Q: A tryptophan sits between a proline and a valine in this site on a Kribbella toxin of the PemK/MazF family, from a type II toxin-antitoxin system. The binder is a nanobody, and both chains are numbered sequentially.

Target: MSGPTEEVPAMSLLGVPVRRPAIQTAYWMPHELYDETDDRDHPVLVVSVDEVTRMAQVVTRTSNVGAGGPRAVSHPPEPQLQLDKPGWWRVFKRHHVPWVHFADEDVDVLGKIDAKTWERVLQALTGTEGPL

Starting binder: QVQLQESGGGLVQPGGSLRLSCAASGDISSIFAVGWYRQAPGHQRELVAVKLEGRKAKYTESVKGRFTISRDNARKMVYLQMNSLKPEDTAVYYCNAQTLPAILLGREEGNYWGQGTQVTVSS

Backbone model:
């Protein structure tokens, strides 16, 4: 079963760019845009999109063995997405990211992750922080 | 509730510089973006510069490299440094501050404007 992936028009009413993120899709994003306290950038995966608030929830990917935390979801390399090393989705911590951050010039779309990994991520998110 | 008041406009010769100031009063803790807009006679108000919290400022193409927006939260000030001024920069300049919901949803609540300051660039 495919999930929704859509792109929203690039501009707000006052000319500030806004971009609807795509669910199941990985992005490269400076850490300041999802976690000001981090000291390095990570790929992020959009796990929910809220049309009412225009916020999204993301989880980060690490390629460091053992750094995935509780319930980490392994993700084999997916070179088409520039994810050349095995990694783990850190599902224990979701970050809340406004759509305006997805329009930032320093954000790159990496692409939709494979369906098998996506299903494992959804399953692992059950019972973590509140609903998606 | 935020109130904004601009100052620092005036008459300047081409090639000159001005620094616009915008004093904020009220609770600025919810402000996510600050910006400057301008309106010349017979034209629509246009974005000049915007600074989102935690990100690099963005500028309309015609002012890149000449104008700099900055924010001093401790003093509740927003500035626009304007260098190498040209006659086409002549306009009323407005300070703007927006909450995140105002940006994301286009709501007037949380979207604050000053009353404007005139900048005139003329020989």
């Amino acid at each position: 079963m495919s999930g929704p992936t859509e792109e929203v028009p690039a501009m707000s009413l006052l000319g500030v760019p806004v971009r609807r993120p795509a669910i199941q899709t990985a992005y490269w994003m400076p850490h300041e845009l999802y976690d000001e306290t981090d000291d390095r950038d990570h790929p992020v995966l959009v796990v929910s999109v809220d049309e009412v608030t225009r916020m999204a929830q993301v989880v980060t990917r690490t390629s460091n063995v053992g750094a995935g935390g509780p319930r980490a979801v392994s993700h084999p390399p997916e070179p088409q997405l520039q994810l050349d090393k095995p990694g783990w989705w850190r599902v224990f911590k979701r970050h809340h990211v406004p759509w305006v951050h997805f329009a930032d010039e320093d954000v790159d779309v990496l692409g939709k992750i494979d369906a098998k990994t996506w299903e494992r991520v959804l399953q692992a998110l059950t019972g973590t922080e509140g609903p998606l | 509730q935020v109130q904004l008041q601009e100052s620092g406009g005036g008459l300047v010769q081409p090639g000159g510089s001005l620094r616009l100031s915008c004093a904020a009063s009220g609770d600025i803790s919810s402000i996510f973006a600050v910006g400057w807009y301008r309106q010349a006679p017979g034209h629509q108000r246009e974005l000049v510069a915007v600074k989102l919290e935690g990100r690099k400022a963005k500028y309309t193409e015609s002012v890149k490299g000449r104008f700099t927006i900055s924010r001093d939260n401790a003093r509740k000030m927003v500035y626009l440094q304007m260098n190498s001024l040209k006659p086409e920069d002549t306009a009323v300049y407005y300070c703007n501050a927006q909450t995140l919901p105002a940006i994301l949803l286009g709501r007037e609540e949380g979207n604050y404007w000053g009353q404007g300051t005139q900048v005139t660039v003329s020989s």

How are edits judged?

A: Nothing is measured in a lab; both the structures and the effect of each edit are computed predictions.

Q: In the binder's CDR3, L104 rests against target R54, P98 and V100, with a backbone hydrogen bond to R54. What does L104F do?

A: It ranks far below the starting design, which remains the incumbent. No reliable pose emerges, but a rigid ring may fit poorly where leucine sits.

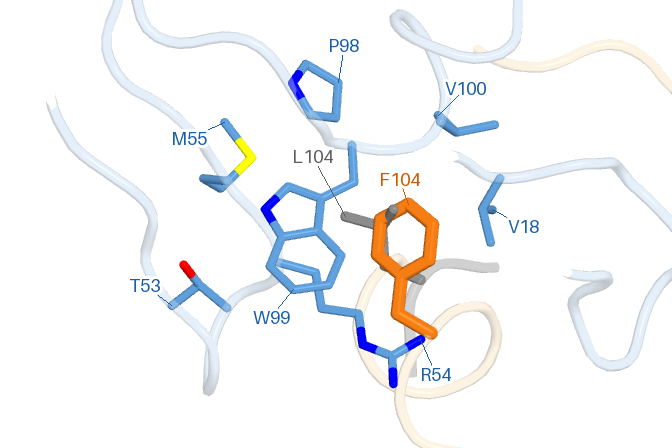
L104F is shown with the old side chain gray, the new one orange and target residues, including R54, P98 and V100, blue. Dashes in these pictures mark polar contacts in a single prediction; the text follows the consensus of the predictions, so the two can differ.

Q: What about L104G, removing the side chain from those same neighbors?

A: The calculation strongly disfavors it and cannot place the binder with confidence. Losing leucine's nonpolar packing is the likely cost.

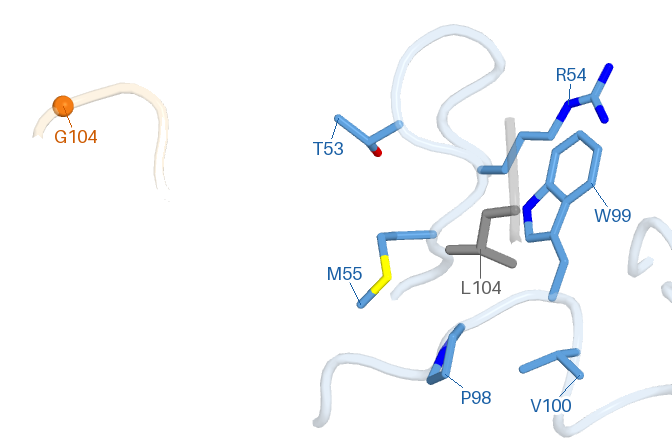
L104G is laid onto the earlier pose near target R54, P98 and V100.

Q: Binder G106, also in CDR3, grazes target L13. How does G106V fare?

A: It is a large predicted loss, with no dependable pose. The loop may need glycine's small size or backbone freedom.

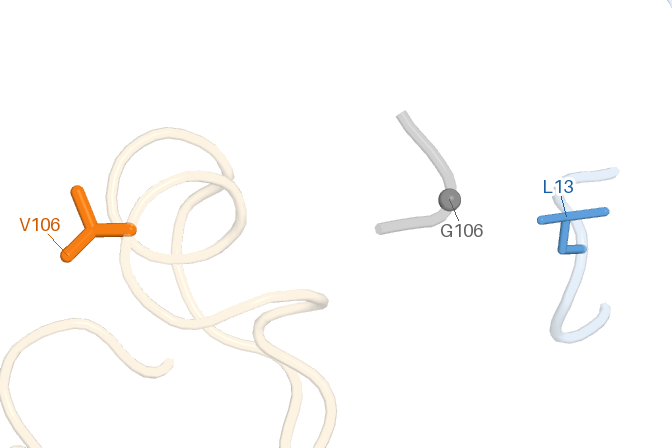
G106V is overlaid on the earlier pose beside target L13.

Q: In CDR2, binder V50 brushes target V16, while binder L52 lies against V16 and V100. What happens with V50T and L52N together?

A: The design ranks far lower, and its placement is uncertain. Polar groups probably suit these target valines poorly, though neither edit can be blamed alone.

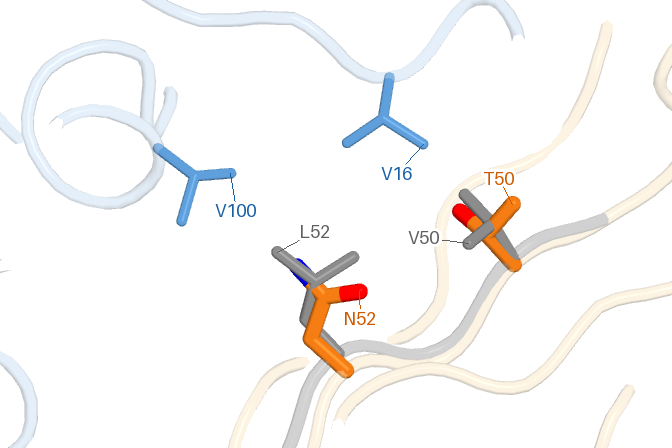
V50T and L52N are laid onto the earlier pose with target V16 and V100.

Q: Back at binder L104, against target R54, P98 and V100, what about L104W?

A: It is predicted to destabilize the complex greatly. There are no trustworthy contacts to read, but the indole may be too bulky.

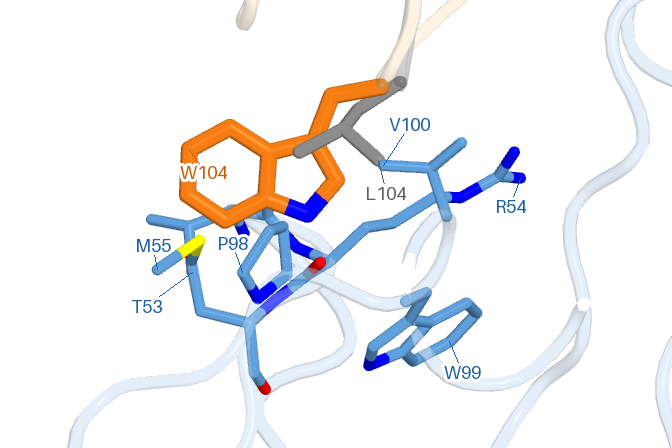
L104W is overlaid on the earlier pose near target R54, P98, W99 and V100.

Q: Binder R55 in CDR2 presses against target D104 and forms salt bridges with D104 and D106. What does R55A do?

A: It ranks higher and becomes the incumbent. A55 only skims target L33 and D104. Binder V50 settles against target V16, while binder L52 loses its packing with V16 and binder F32 with V100. These contacts do not explain the gain, though exposed salt bridges often barely repay the cost of shedding water and immobilizing a long side chain.

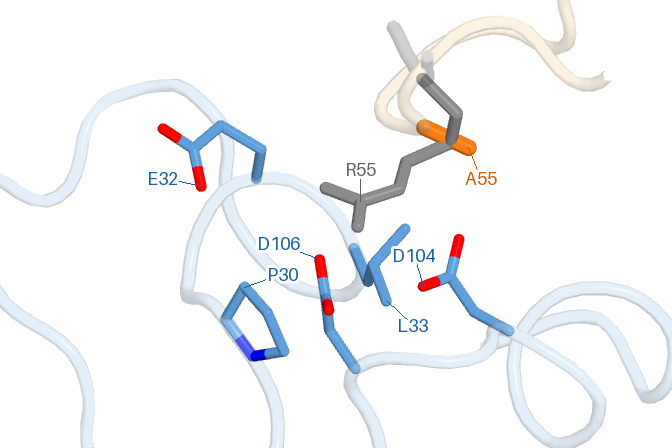
R55A is shown with target L33, D104 and D106.

Q: In this incumbent, binder L104 still meets target R54, P98 and V100. How does L104Y compare?

A: It is disfavored, so leucine stays. Y104 contacts target V18, R54, W99 and V100 and hydrogen-bonds to the backbone of R54, W99 and V100, while binder F32 and L52 gain packing. Those additions leave the loss unexplained; perhaps accommodating the ring and burying its hydroxyl costs more than they return.

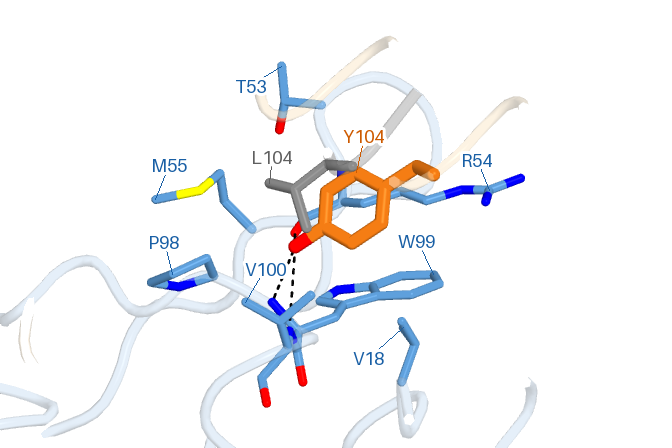
L104Y is shown among target V18, R54, W99 and V100.

Q: Neighboring binder I103 lightly touches target M11 and S12. What if I103M accompanies L104I, at the leucine facing target R54, P98 and V100?

A: The pair is a large predicted loss and yields no reliable pose. Isoleucine's different branching may spoil the fit at 104, but I103M could also be responsible.

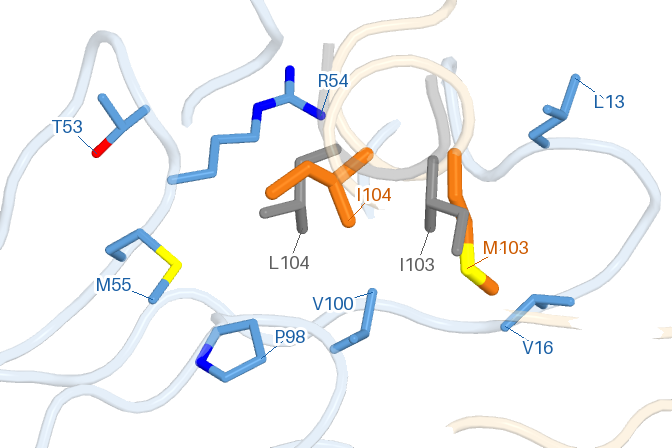
I103M and L104I are shown with target L13, V16, R54, P98 and V100.

Q: Binder G54 in CDR2 makes a backbone hydrogen bond to target E36, and binder L105 in CDR3 leans on target R54. What about G54V with L105M?

A: The ranking hardly moves, and neither is kept. V54 lies against target E32, L33 and E36, while M105 only brushes target V52, T53 and R54. Binder I103 and W113 gain packing, but binder E53 loses a backbone hydrogen bond to target H101. Gains and losses may cancel.

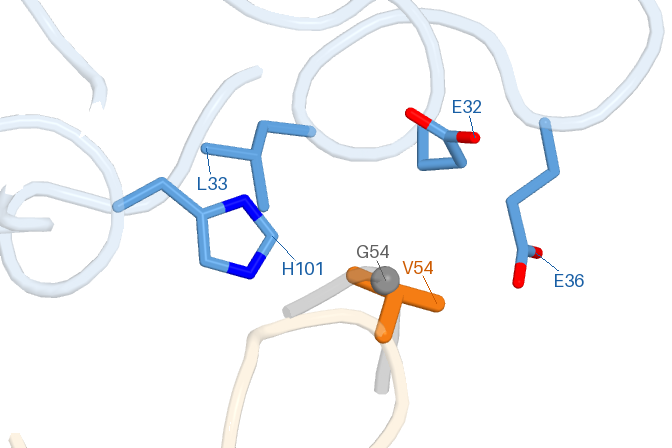
G54V is shown with target E32, L33, E36 and H101.

Q: Binder V50 now sits against target V16. What does V50I do?

A: It ranks about level, so the incumbent stands. I50 only grazes V16, while binder L52 regains packing there, which may amount to an even trade.

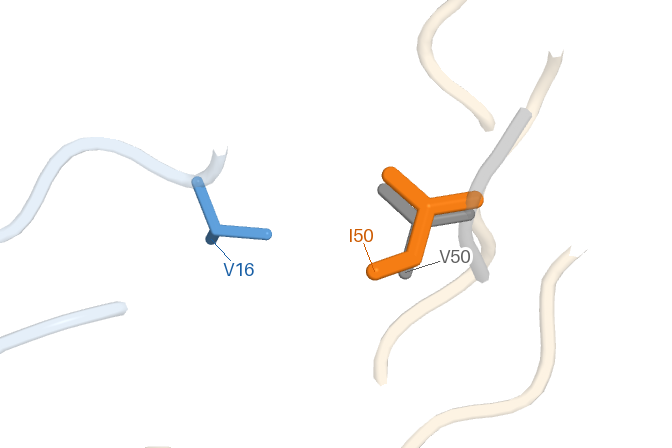
V50I is shown beside target V16.

Q: Binder Q98 in CDR3 rests on target L13. How does Q98F fare?

A: The calculation has no clear preference, and glutamine stays. F98 lies against target L14, and binder F32 and L52 add packing, without any evident predicted benefit.

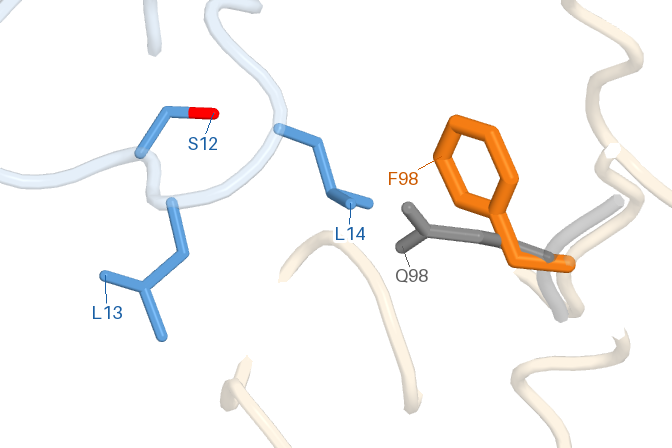
Q98F is shown with target S12, L13 and L14.

Q: Binder L52 contacts target V100, while binder N111 in CDR3 has no consistent partner. What about L52I with N111I?

A: The pair is predicted to stabilize the complex, and both join R55A in the incumbent. I111 rests against target L13 and L14, whereas I52 only skims V16, V100 and H101. Binder F32, I103 and L104 gain packing with target P98, V100 and W99 respectively, and binder V50 leaves V16. Covering the target leucines plausibly helps, but the two edits' effects cannot be separated.

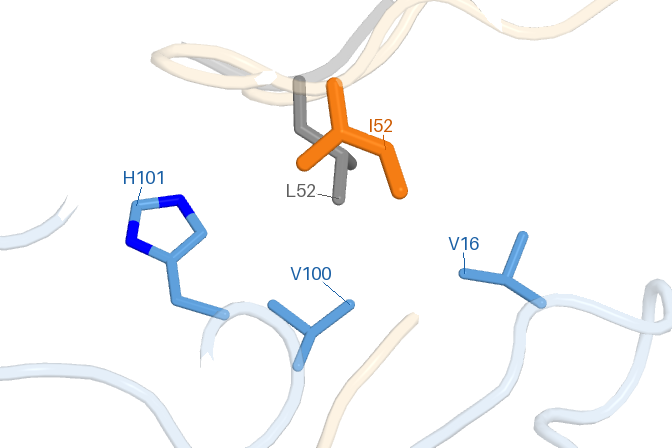
L52I is shown with target V16, V100 and H101.

Q: Binder G54 now just brushes target E32 and L33. What does G54K do?

A: The prediction is essentially unchanged, so glycine remains. K54 lies along target E36 and H101 without a salt bridge. Binder E53 is no longer near the like charge of E36 and binder I52 gains packing with V100, but binder F32 loses H101, possibly offsetting those changes.

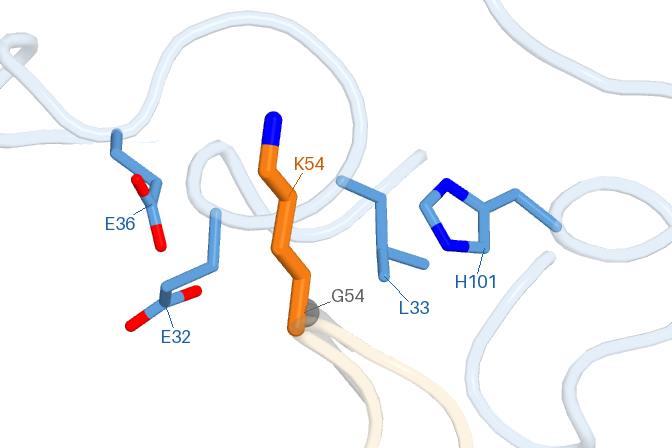
G54K is shown near target E32, L33, E36 and H101.

Q: Binder V50 has no steady target contact in this incumbent. How does V50I fare here?

A: It is a predicted gain and is carried forward. I50 makes only glancing contact with target V16, as it did when the edit was neutral, so contacts do not explain the difference. With L52I and N111I present, the extra carbon may support the binding surface better.

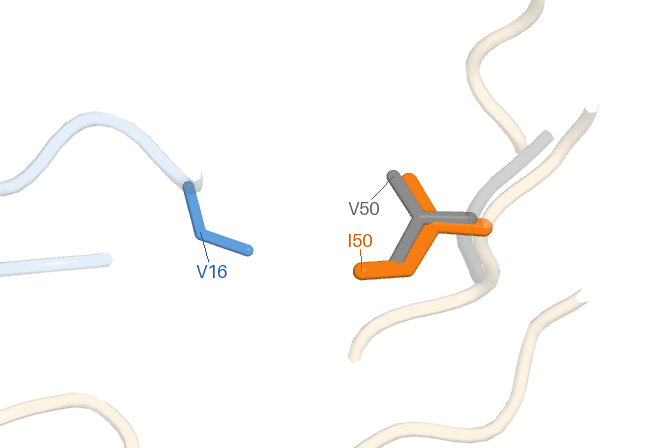
V50I is shown next to target V16.

Q: Binder N96, at the base of CDR3, grazes target L14. What about N96I?

A: It ranks lower and is dropped, even though I96 sits more closely against L14. The contact does not account for that; asparagine may help shape the loop's base.

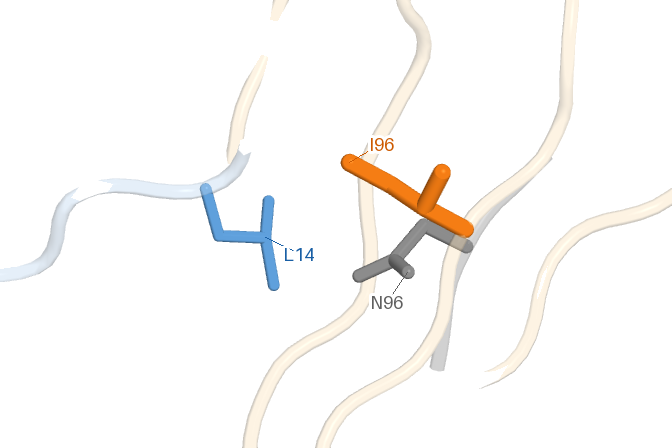
N96I is shown beside target L14.

Q: Which design is best overall?

A: The one carrying V50I, L52I, R55A and N111I, which ranks far above the start and has a confidently predicted interface.

Its sequence: QVQLQESGGGLVQPGGSLRLSCAASGDISSIFAVGWYRQAPGHQRELVAIKIEGAKAKYTESVKGRFTISRDNARKMVYLQMNSLKPEDTAVYYCNAQTLPAILLGREEGIYWGQGTQVTVSS

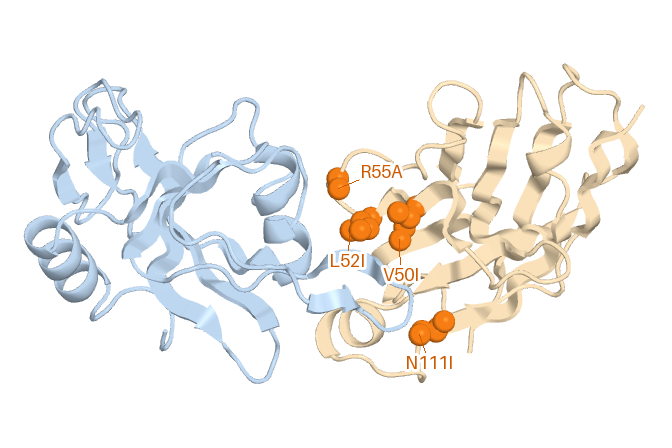
The final complex is shown with the target pale blue, the binder pale orange and side chains that differ from the start as orange spheres.

Q: So what does this target want from a binder?

A: The predictions favor closely fitted nonpolar side chains over two patches. In one, binder L104 meets target R54, P98, W99 and V100, supported by binder F32, L100, I103 and L105. In the other, target L13 and L14 are covered by binder Y37, Q98, E108, I111 and W113. In CDR2, they favor aliphatic residues at 50 and 52, with isoleucine at 50 helping only alongside I52 and I111, and alanine over arginine at 55. Polar contacts complete the modelled interface: binder K56 and K58 form salt bridges with target D106 and D104 respectively, and binder E53 makes a backbone hydrogen bond to target H101.

On the binder, the predictions disfavor aromatics or glycine at 104, the I103M and L104I pair, valine at 106, isoleucine at 96, and polar residues at 50 and 52 together. Larger residues at 54 and 98 bring no clear gain in these designs, so added contact alone is a poor guide to predicted binding.